# A nanobody against limonene-1,2-epoxide hydrolase, change by change

A tyrosine stands among small alanines on a helix of our target, limonene-1,2-epoxide hydrolase from Alphaproteobacteria. We follow a 116-residue nanobody (VHH) modelled against this site. All structures are predictions, and the changes in binding come from a computational model's assessment of them, not from measurement.

Target sequence: MTREQTPEGVVRAFIAAWCGPDLDQVCAMLGQDVIYHNIPMDPLVGKGAVEAYLRAAGPFEDSDWELLHIAANGEHVLTERIDRMVKGGKPIALPLMGIFRVSGGLICEWRDYFDLAMYRSQMA

Starting binder: QLQLVESGGGLVQAGGSLRLSCTASGSTYGMGWFRQGPGKEREFVAVIIVGDGSTYYVDSVKGRFTISRDNAKNTLYLQMNSLKSEDTAVYYCAAIEGSDSLELYWGKGTRVTVSS

Structure prediction before any mutation:
């Protein structure tokens, strides 16, 4: 198993693709039945819905996800991050915890836990 | 709160055409259409990015459906041609509000029934 084939390696490559940005690669790394869940909001189920959302939300300018800690447990990969980006001309730095499930080399679950009020206060 | 109001649903024979409309109460970054058939989960149909006008479609509707937007009217359209019975669903307008929203906003839906 190569490093890129491990769950941790897949998640590191996914973060790199997001921060490129390379949305085509990001979407290519999603499993058909992926569940994307920003915990303060409703989950999105299925690659089609998730891809539509990611493309419609627009590229986040200057995305730089600062990966503070990462740990794998079987198919699951836990991350502690500060997701840095520019949206609507406003710099955002959002501390969050994320968990991914990787199966067959693809992201099948993607849950981000963060404080929505903290995000909204930076957009004010 | 962003409000989305759909219209244009109805009964149409297979092979026919129908145009859906959705008017948004405020600024949006992206708008799209989803649909929910009987006993099924809500599925993606099409999306348009407000800034550059890029569009994306689920494979099953490519070549048959066209998404478009009238910026002056703040109105989203879905032109549905060559309709099939499997297109029968409640069609929902969805949008991402402005720069401060990570959340999709949904309309109440408009029913499309395609008879054979």
């Amino acid at each position: 198993m190569t490093r890129e084939q491990t769950p941790e390696g897949v998640v590191r490559a996914f973060i790199a693709a997001w921060c490129g940005p390379d949305l085509d690669q990001v979407c290519a790394m999603l499993g058909q039945d992926v569940i994307y869940h920003n915990i303060p909001m409703d989950p999105l189920v299925g690659k089609g819905a998730v891809e539509a959302y990611l493309r419609a939300a627009g590229p986040f300018e200057d995305s730089d996800w600062e990966l503070l800690h990462i740990a794998a447990n079987g198919e699951h990969v836990l991350t502690e991050r500060i997701d840095r980006m520019v949206k609507g001309g406003k710099p955002i730095a959002l501390p969050l915890m994320g968990i991914f499930r990787v199966s067959g080399g693809l992201i099948c679950e993607w849950r981000d836990y963060f404080d929505l009020a903290m995000y909204r206060s930076q957009m004010a | 709160q962003l409000q989305l109001v759909e219209s244009g649903g109805g009964l149409v024979q297979a092979g026919g055409s129908l145009r859906l409309s959705c008017t948004a109460s405020g600024s949006t970054y992206g708008m799209g259409w989803f649909r929910q058939g009987p006993g099924k989960e809500r599925e993606f149909v099409a999306v348009i990015i407000v800034g550059d006008g890029s569009t994306y479609y689920v494979d099953s509707v490519k070549g048959r459906f066209t998404i478009s937007r009238d910026n002056a009217k703040n109105t989203l359209y879905l032109q549905m041609n060559s309709l099939k019975s499997e297109d029968t669903a409640v069609y929902y307008c969805a949008a991402i509000e402005g720069s401060d929203s990570l959340e999709l906003y949904w309309g109440k839906g408009t029913r499309v029934t395609v008879s054979s």

Numbering runs sequentially along each chain, with no antibody scheme. At the start, binder Ile96 and Leu104 lie against that tyrosine, target Tyr53, and the backbone of binder Leu102 hydrogen-bonds to it. All belong to CDR3, the third of the nanobody's recognition loops. Each variant is built from and compared with the template, meaning the best design so far.

## Ser99Gln

Carrying Ser99Gln, the binder is predicted to attach more firmly. In CDR3, Ser99 has no stable partner, whereas the longer glutamine reaches target Pro59. Next door, binder Asp100 gains hydrogen bonds to the backbone of target Ala57 and Phe60, so the benefit may come from both reach and a resettled loop. This variant becomes the template.

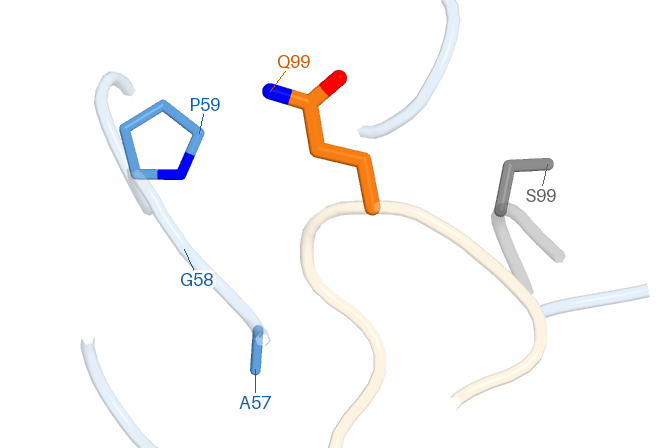
Ser99Gln near target Ala57, Gly58 and Pro59, with the old side chain gray, the new one orange and target residues blue. Each close-up shows one of several predicted models, with close polar atoms joined by dashes; only those that persist from model to model count as bonds in the text.

## Tyr29Leu+Ile49Leu

In the model, this variant looks like a far worse binder than the template. In CDR1, Tyr29 rests on target Ala56, but leucine only grazes target Lys87. In CDR2, Leu49 keeps isoleucine's contact with target Ala56 and adds Arg55. Binder Leu102 picks up target Phe114, yet the contacts just gained by Gln99 and Asp100 disappear. Those losses may explain the drop, though we cannot assign it to either change.

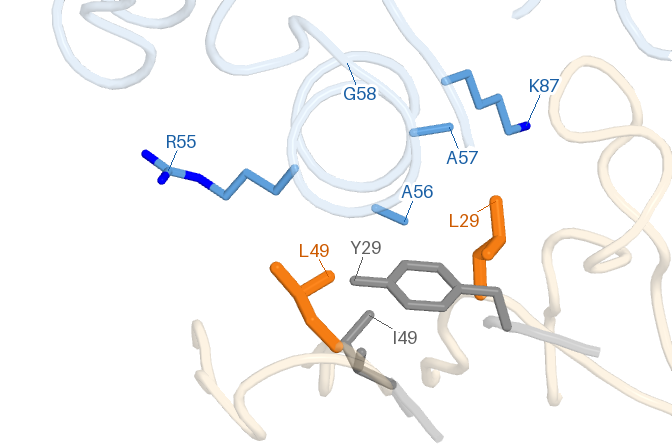
Tyr29Leu+Ile49Leu with target Arg55, Ala56 and Lys87.

## Ile96Val+Ser101Leu

The computed change in binding for Ile96Val+Ser101Leu is an increase. Valine, one carbon smaller than isoleucine, still touches target Tyr53, Ala56 and Ala57. Where Ser101 only brushes the surface, Leu101 hydrogen-bonds through its backbone to target Tyr53 and leans on Lys87, whose long hydrocarbon stem can suit a leucine.

The binder also shifts. Its Tyr29 settles on target Ala57 and Gly88, and its Gly30 bonds backbone to backbone with target Ala56, while framework residues Phe34 and Phe44 give up some packing. Neither change can claim the credit alone, and both enter the template.

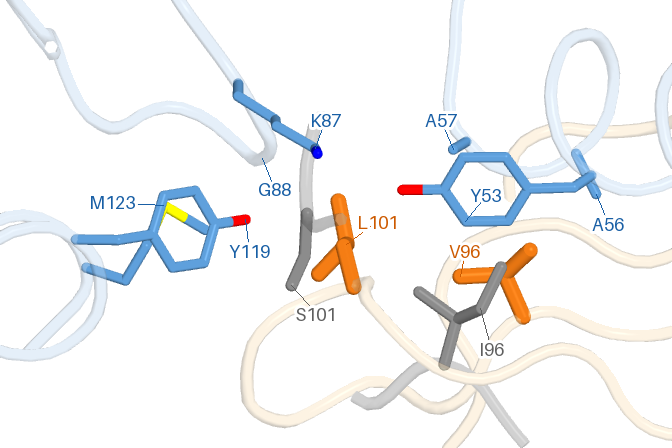
Ile96Val+Ser101Leu with target Tyr53, Ala56, Ala57 and Lys87.

## Leu104Glu

Leu104Glu is expected to make the binder far inferior to the template. Leu104 covers a largely nonpolar patch formed by target Leu44, Ala49, Ala52 and Tyr53. With glutamate, the model cannot place the binder reliably. A likely reason is the cost of removing water from a charged group without offering it a partner.

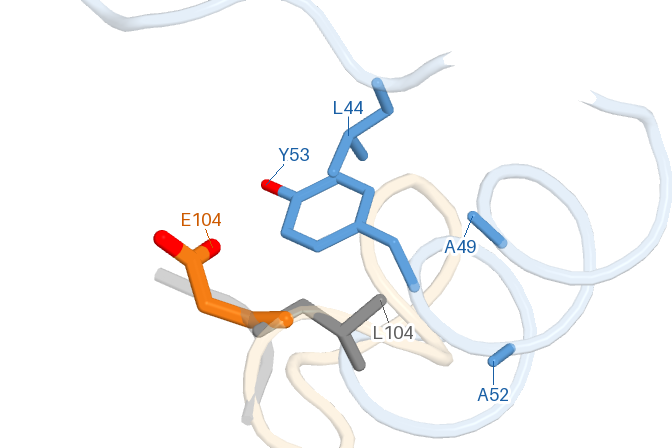
Leu104Glu, laid onto the template's pose, with target Leu44, Ala49, Ala52 and Tyr53.

## Asp100Tyr+Glu103Phe

With these CDR3 changes, the binder is predicted to hold much less firmly. In the current template, Asp100 forms a salt bridge with target Arg120 and a backbone hydrogen bond to Tyr119, while binder Glu103 touches target Met41. The variant sits differently, with Tyr100 against target Phe60, Met85, Tyr119 and Met123, and Phe103 against target Tyr53. The new aromatic packing apparently cannot make up for the old arrangement and its charge pair.

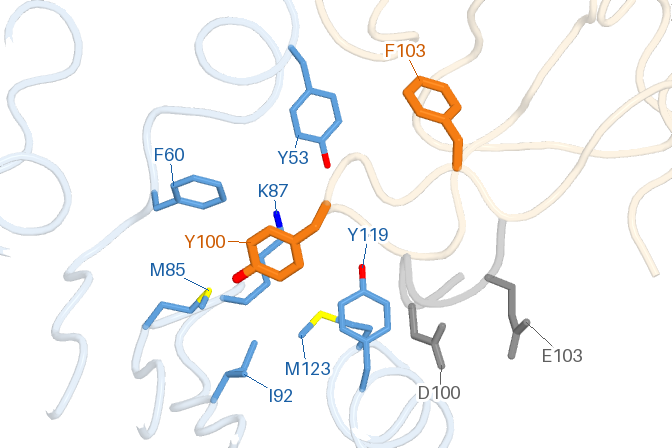
Asp100Tyr+Glu103Phe in the new pose, with target Tyr53, Phe60, Met85, Tyr119 and Met123.

## Tyr56Glu+Leu101Ile

This variant looks like a much poorer binder in the prediction. Tyr56, at the edge of CDR2, lies on target Pro59, a common ring-on-ring pairing, and glutamate finds no lasting contact. Ile101 keeps the backbone bond to target Tyr53 but leaves Lys87 for a hydrophobic group including Trp18, Tyr36 and Phe60. As the pose shifts, binder Gly30 loses its hydrogen bond and Tyr29 leaves target Gly88. Richer packing in one place can evidently accompany a poorer interface overall.

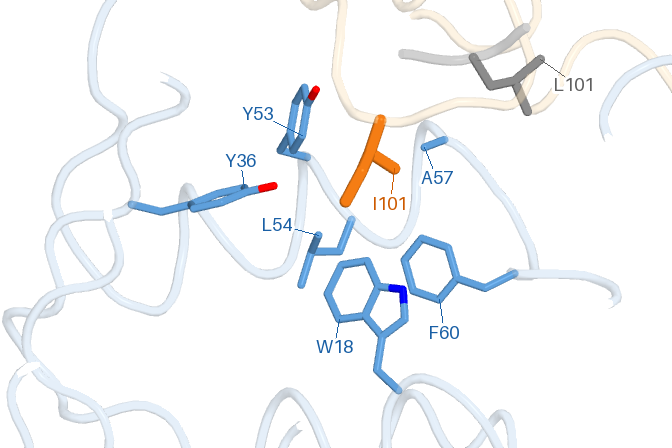
Leu101Ile in the new pose, with target Trp18, Tyr36, Tyr53 and Phe60.

## Tyr29Ser+Gly30Val

For Tyr29Ser+Gly30Val, the predicted effect is a large decrease in binding. The template uses these CDR1 residues to cover target Ala57 and Gly88 and to bond with Ala56. The variant yields no trustworthy pose. Removing the ring, crowding the backbone with valine, or both could be responsible.

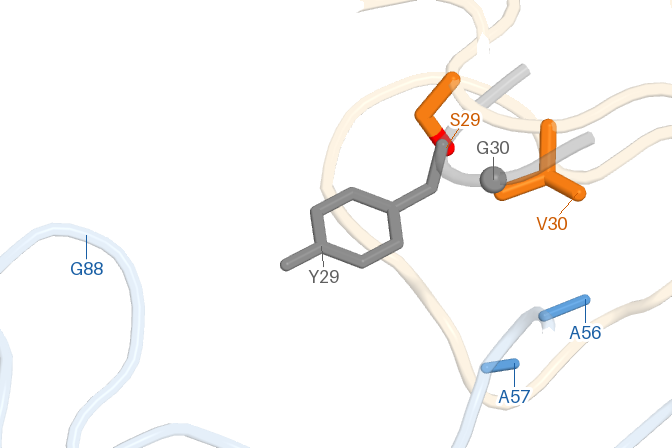
Tyr29Ser+Gly30Val with target Ala56, Ala57 and Gly88.

## Tyr29Phe

By the model's estimate, Tyr29Phe leaves the binder far inferior to the template. Only a hydroxyl is removed, but the ring trades target Gly88 for Ala56 while keeping Ala57, and binder Tyr56 loses target Pro59. The hydroxyl may help position the ring, although no hydrogen bond from it is evident. The contacts do not fully explain so large a drop.

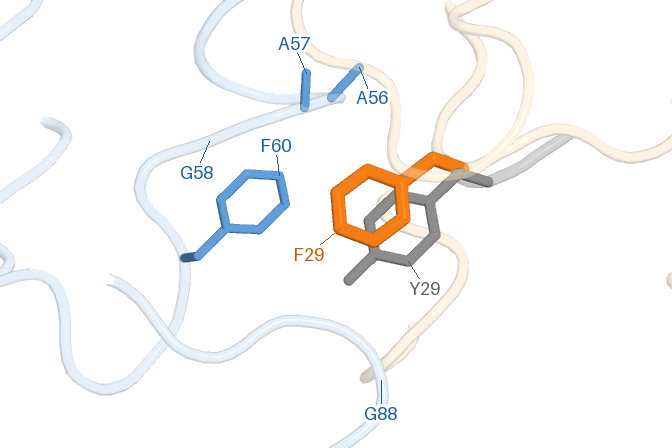
Tyr29Phe with target Ala56, Ala57 and Gly88.

## Tyr29Asn

Carrying Tyr29Asn, the binder is expected to attach less firmly. The short, polar asparagine skims target Ala56 instead of covering Ala57 and Gly88. Binder Gly30 loses its hydrogen bond, and binder Tyr56 and Leu102 leave target Pro59 and Met41, respectively. Extra packing of binder Asp100 on target Arg120 seems too little to compensate.

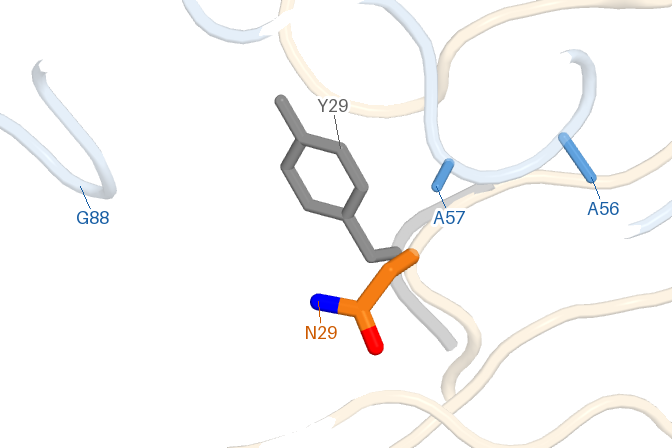
Tyr29Asn with target Ala56, Ala57 and Gly88.

## Gly30Ile

As modelled, the Gly30Ile variant looks like a far worse binder. Gly30 brings its backbone close enough to bond with that of target Ala56, and with isoleucine no dependable pose emerges. Glycine has no side chain and permits unusual backbone angles, so a bulky, branched replacement plausibly blocks this approach or distorts the loop.

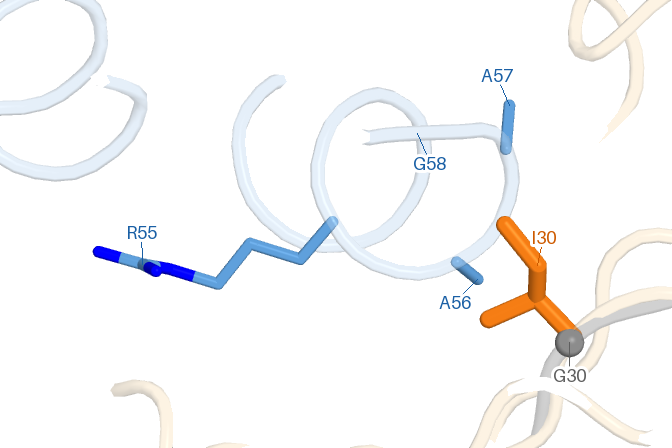
Gly30Ile, laid onto the template's pose, with target Arg55, Ala56, Ala57 and Gly58.

## Ser54Lys

The computed effect of Ser54Lys is an increase in binding. Neither serine nor lysine at this CDR2 position keeps in touch with the target, so contacts do not explain the gain. Lysine might help through longer-range electrostatics, but that is conjecture. The change joins the template.

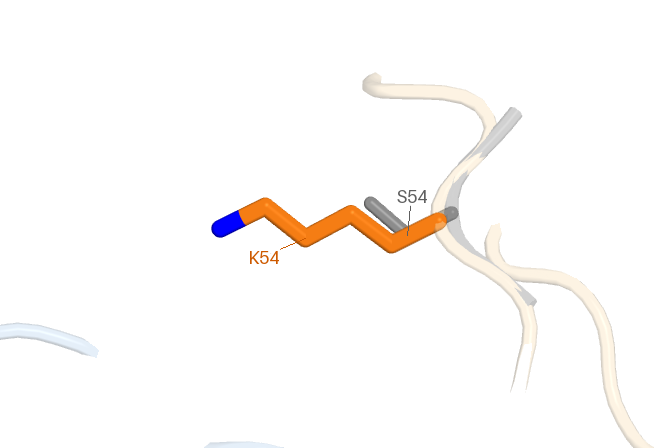
Ser54Lys, with no target residue close enough to be drawn.

## Leu101His+Leu104Asn

Together, these changes are predicted to make the binder far inferior. In the template, Leu101 lies against target Lys87 and Met123 and bonds through its backbone to Tyr53, while binder Leu104 covers the patch beside that tyrosine. The variant cannot be placed with confidence. Both replacements are more polar, which probably suits these surfaces poorly, but their effects cannot be separated.

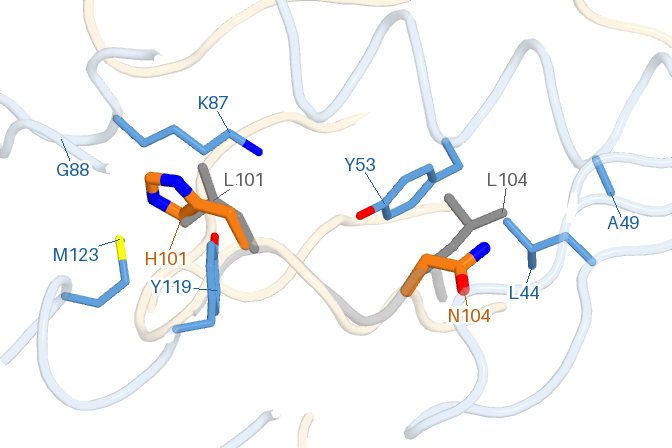
Leu101His+Leu104Asn with target Leu44, Tyr53, Lys87 and Met123.

## Leu102Ile+Leu104Glu

With Leu102Ile+Leu104Glu, the binder is expected to grip far less firmly. Leu102 normally contacts target Met41 and Tyr119, and Leu104 its nonpolar patch, but the variant has no reliable pose. Since Leu104Glu alone does similar damage on the earlier template, we learn little about isoleucine at 102.

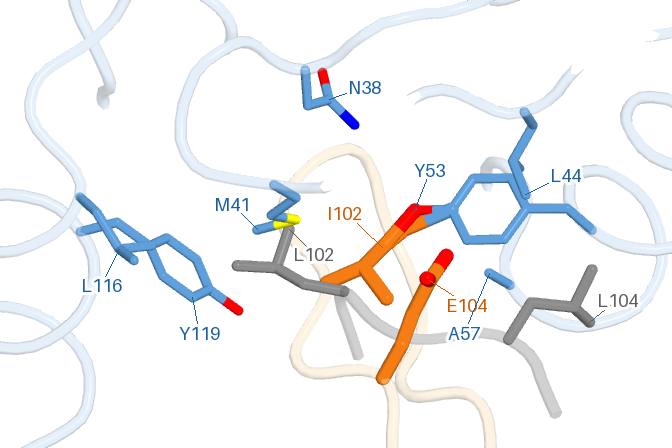
Leu102Ile+Leu104Glu with target Met41, Leu44, Tyr53 and Tyr119.

## Val96Tyr

The Val96Tyr variant looks like a much weaker binder in the model. Val96 nestles against target Tyr53, Ala56 and Ala57, and with tyrosine the binder's placement becomes uncertain. The space accepts valine or isoleucine but is probably too tight for an aromatic ring.

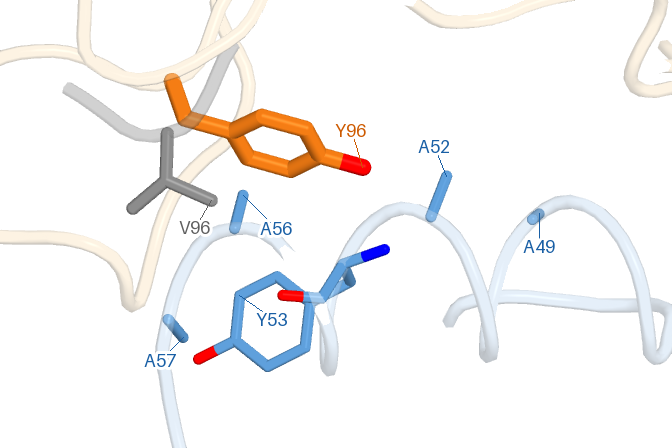
Val96Tyr with target Tyr53, Ala56 and Ala57.

## Val96Ile+Glu103Asn

The predicted change in binding for this pair is a decrease. Restoring Ile96 preserves the contacts with target Tyr53, Ala56 and Ala57, while Asn103 hardly reaches target Met41, on which the longer glutamate rests. That lost reach is the visible difference, though isoleucine's extra bulk may also contribute.

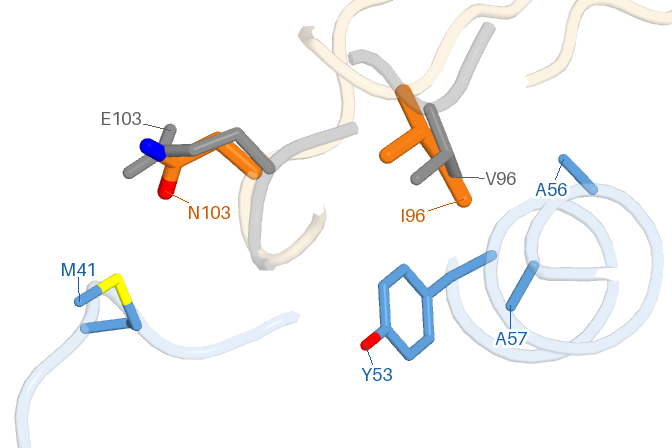
Val96Ile+Glu103Asn with target Met41, Tyr53, Ala56 and Ala57.

## Tyr29Lys

Tyr29Lys is computed to make the binder far inferior to the template. Lysine gives up tyrosine's packing on target Ala57 and Gly88 for a glancing touch on Ala56. Binder Gly30 loses its hydrogen bond, and binder Glu41 comes near target Asp33, another negative charge. A flexible chain seems unable to seat CDR1 as tyrosine does.

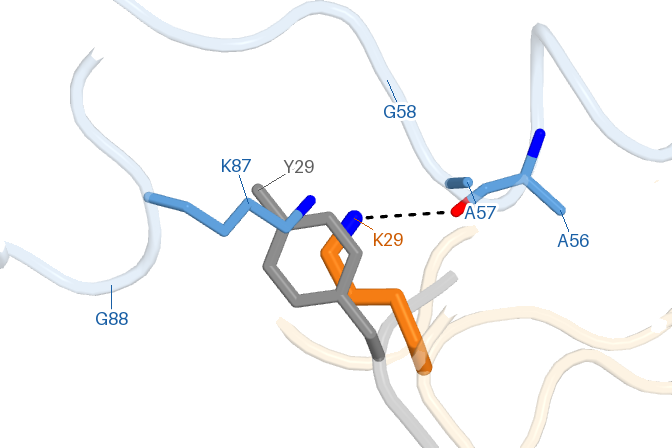
Tyr29Lys with target Ala56, Ala57, Lys87 and Gly88.

## Gly30Asn+Leu102Gly

Carrying both changes, the binder is predicted to attach much less firmly. Asn30 hydrogen-bonds to the backbone of target Ala56 and Ala57, replacing glycine's bond to Ala56. Gly102 makes a backbone bond to target Tyr53 but has no side chain to cover Met41 and Tyr119. The pose shifts, bringing binder Leu101 onto target Phe114 and Tyr119 and taking binder Tyr29 off its partners. The lost packing probably outweighs the new contacts, with either change possibly to blame.

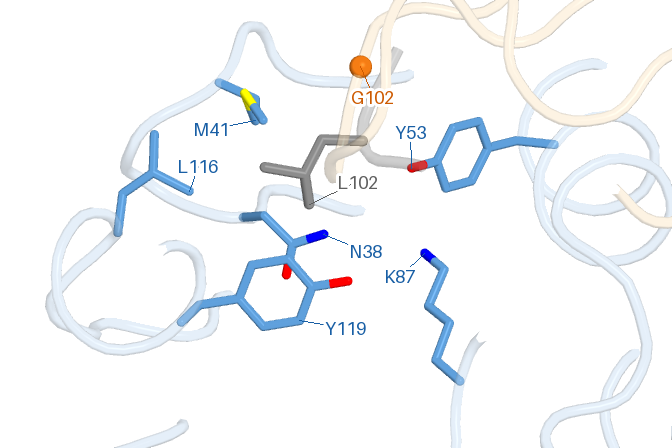
Leu102Gly with target Met41, Tyr53 and Tyr119.

## Tyr29Arg

In the prediction, Tyr29Arg looks like a worse binder than the template. Arginine stays against target Ala57 and hydrogen-bonds to the backbone of Ala57 and Pro59, but lacks tyrosine's contact with Gly88. Its flat, polar tip may be a partial substitute for tyrosine's ring and hydroxyl. The template keeps Tyr29.

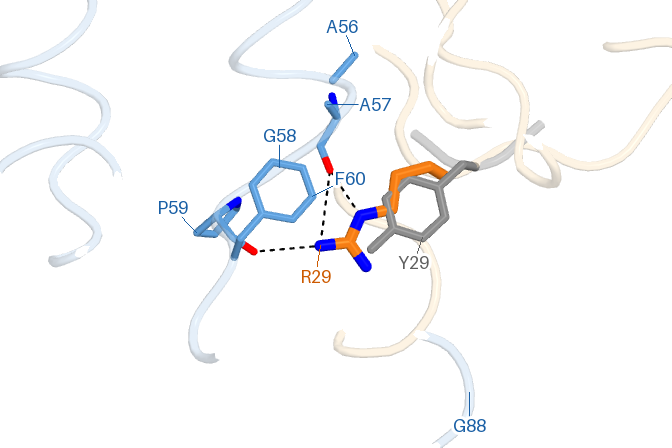
Tyr29Arg with target Ala57, Pro59 and Gly88.

## The resulting design

The best design is Ser54Lys+Ile96Val+Ser99Gln+Ser101Leu. It is predicted to bind far better than the start, with moderate confidence in the modelled interface.

Final binder: QLQLVESGGGLVQAGGSLRLSCTASGSTYGMGWFRQGPGKEREFVAVIIVGDGKTYYVDSVKGRFTISRDNAKNTLYLQMNSLKSEDTAVYYCAAVEGQDLLELYWGKGTRVTVSS

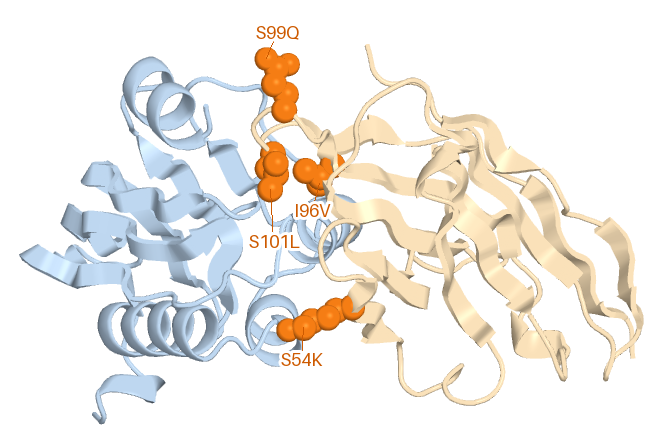
The whole final complex, with the target pale blue, the binder pale orange and side chains that differ from the start as orange spheres.

## What this target wants from a binder

The predictions favor aliphatic CDR3 side chains around target Tyr53: a compact valine at binder position 96, and leucines at 101, 102 and 104. Binder Leu101 serves target Lys87 and Met123 while its backbone bonds to Tyr53, Leu102 covers target Met41 and Tyr119, and Leu104 fills the patch by target Leu44. The favored design also keeps Asp100 paired with target Arg120 and Glu103 against target Met41. Evidence for positions 100 to 103 comes only from paired changes, so it is less certain.

In CDR1, the model prefers tyrosine at 29 over every replacement tried, even phenylalanine, and glycine at 30 for a close backbone approach to target Ala56. Binder Tyr56 adds packing on target Pro59. Gln99 and Lys54 each help when introduced, though neither has a steady contact in the final complex.

The predictions argue against a negative charge at 104, a large ring at 96 and a branched side chain at 30. They also disfavor new contacts that come at the price of those holding CDR1 and CDR3 against the target.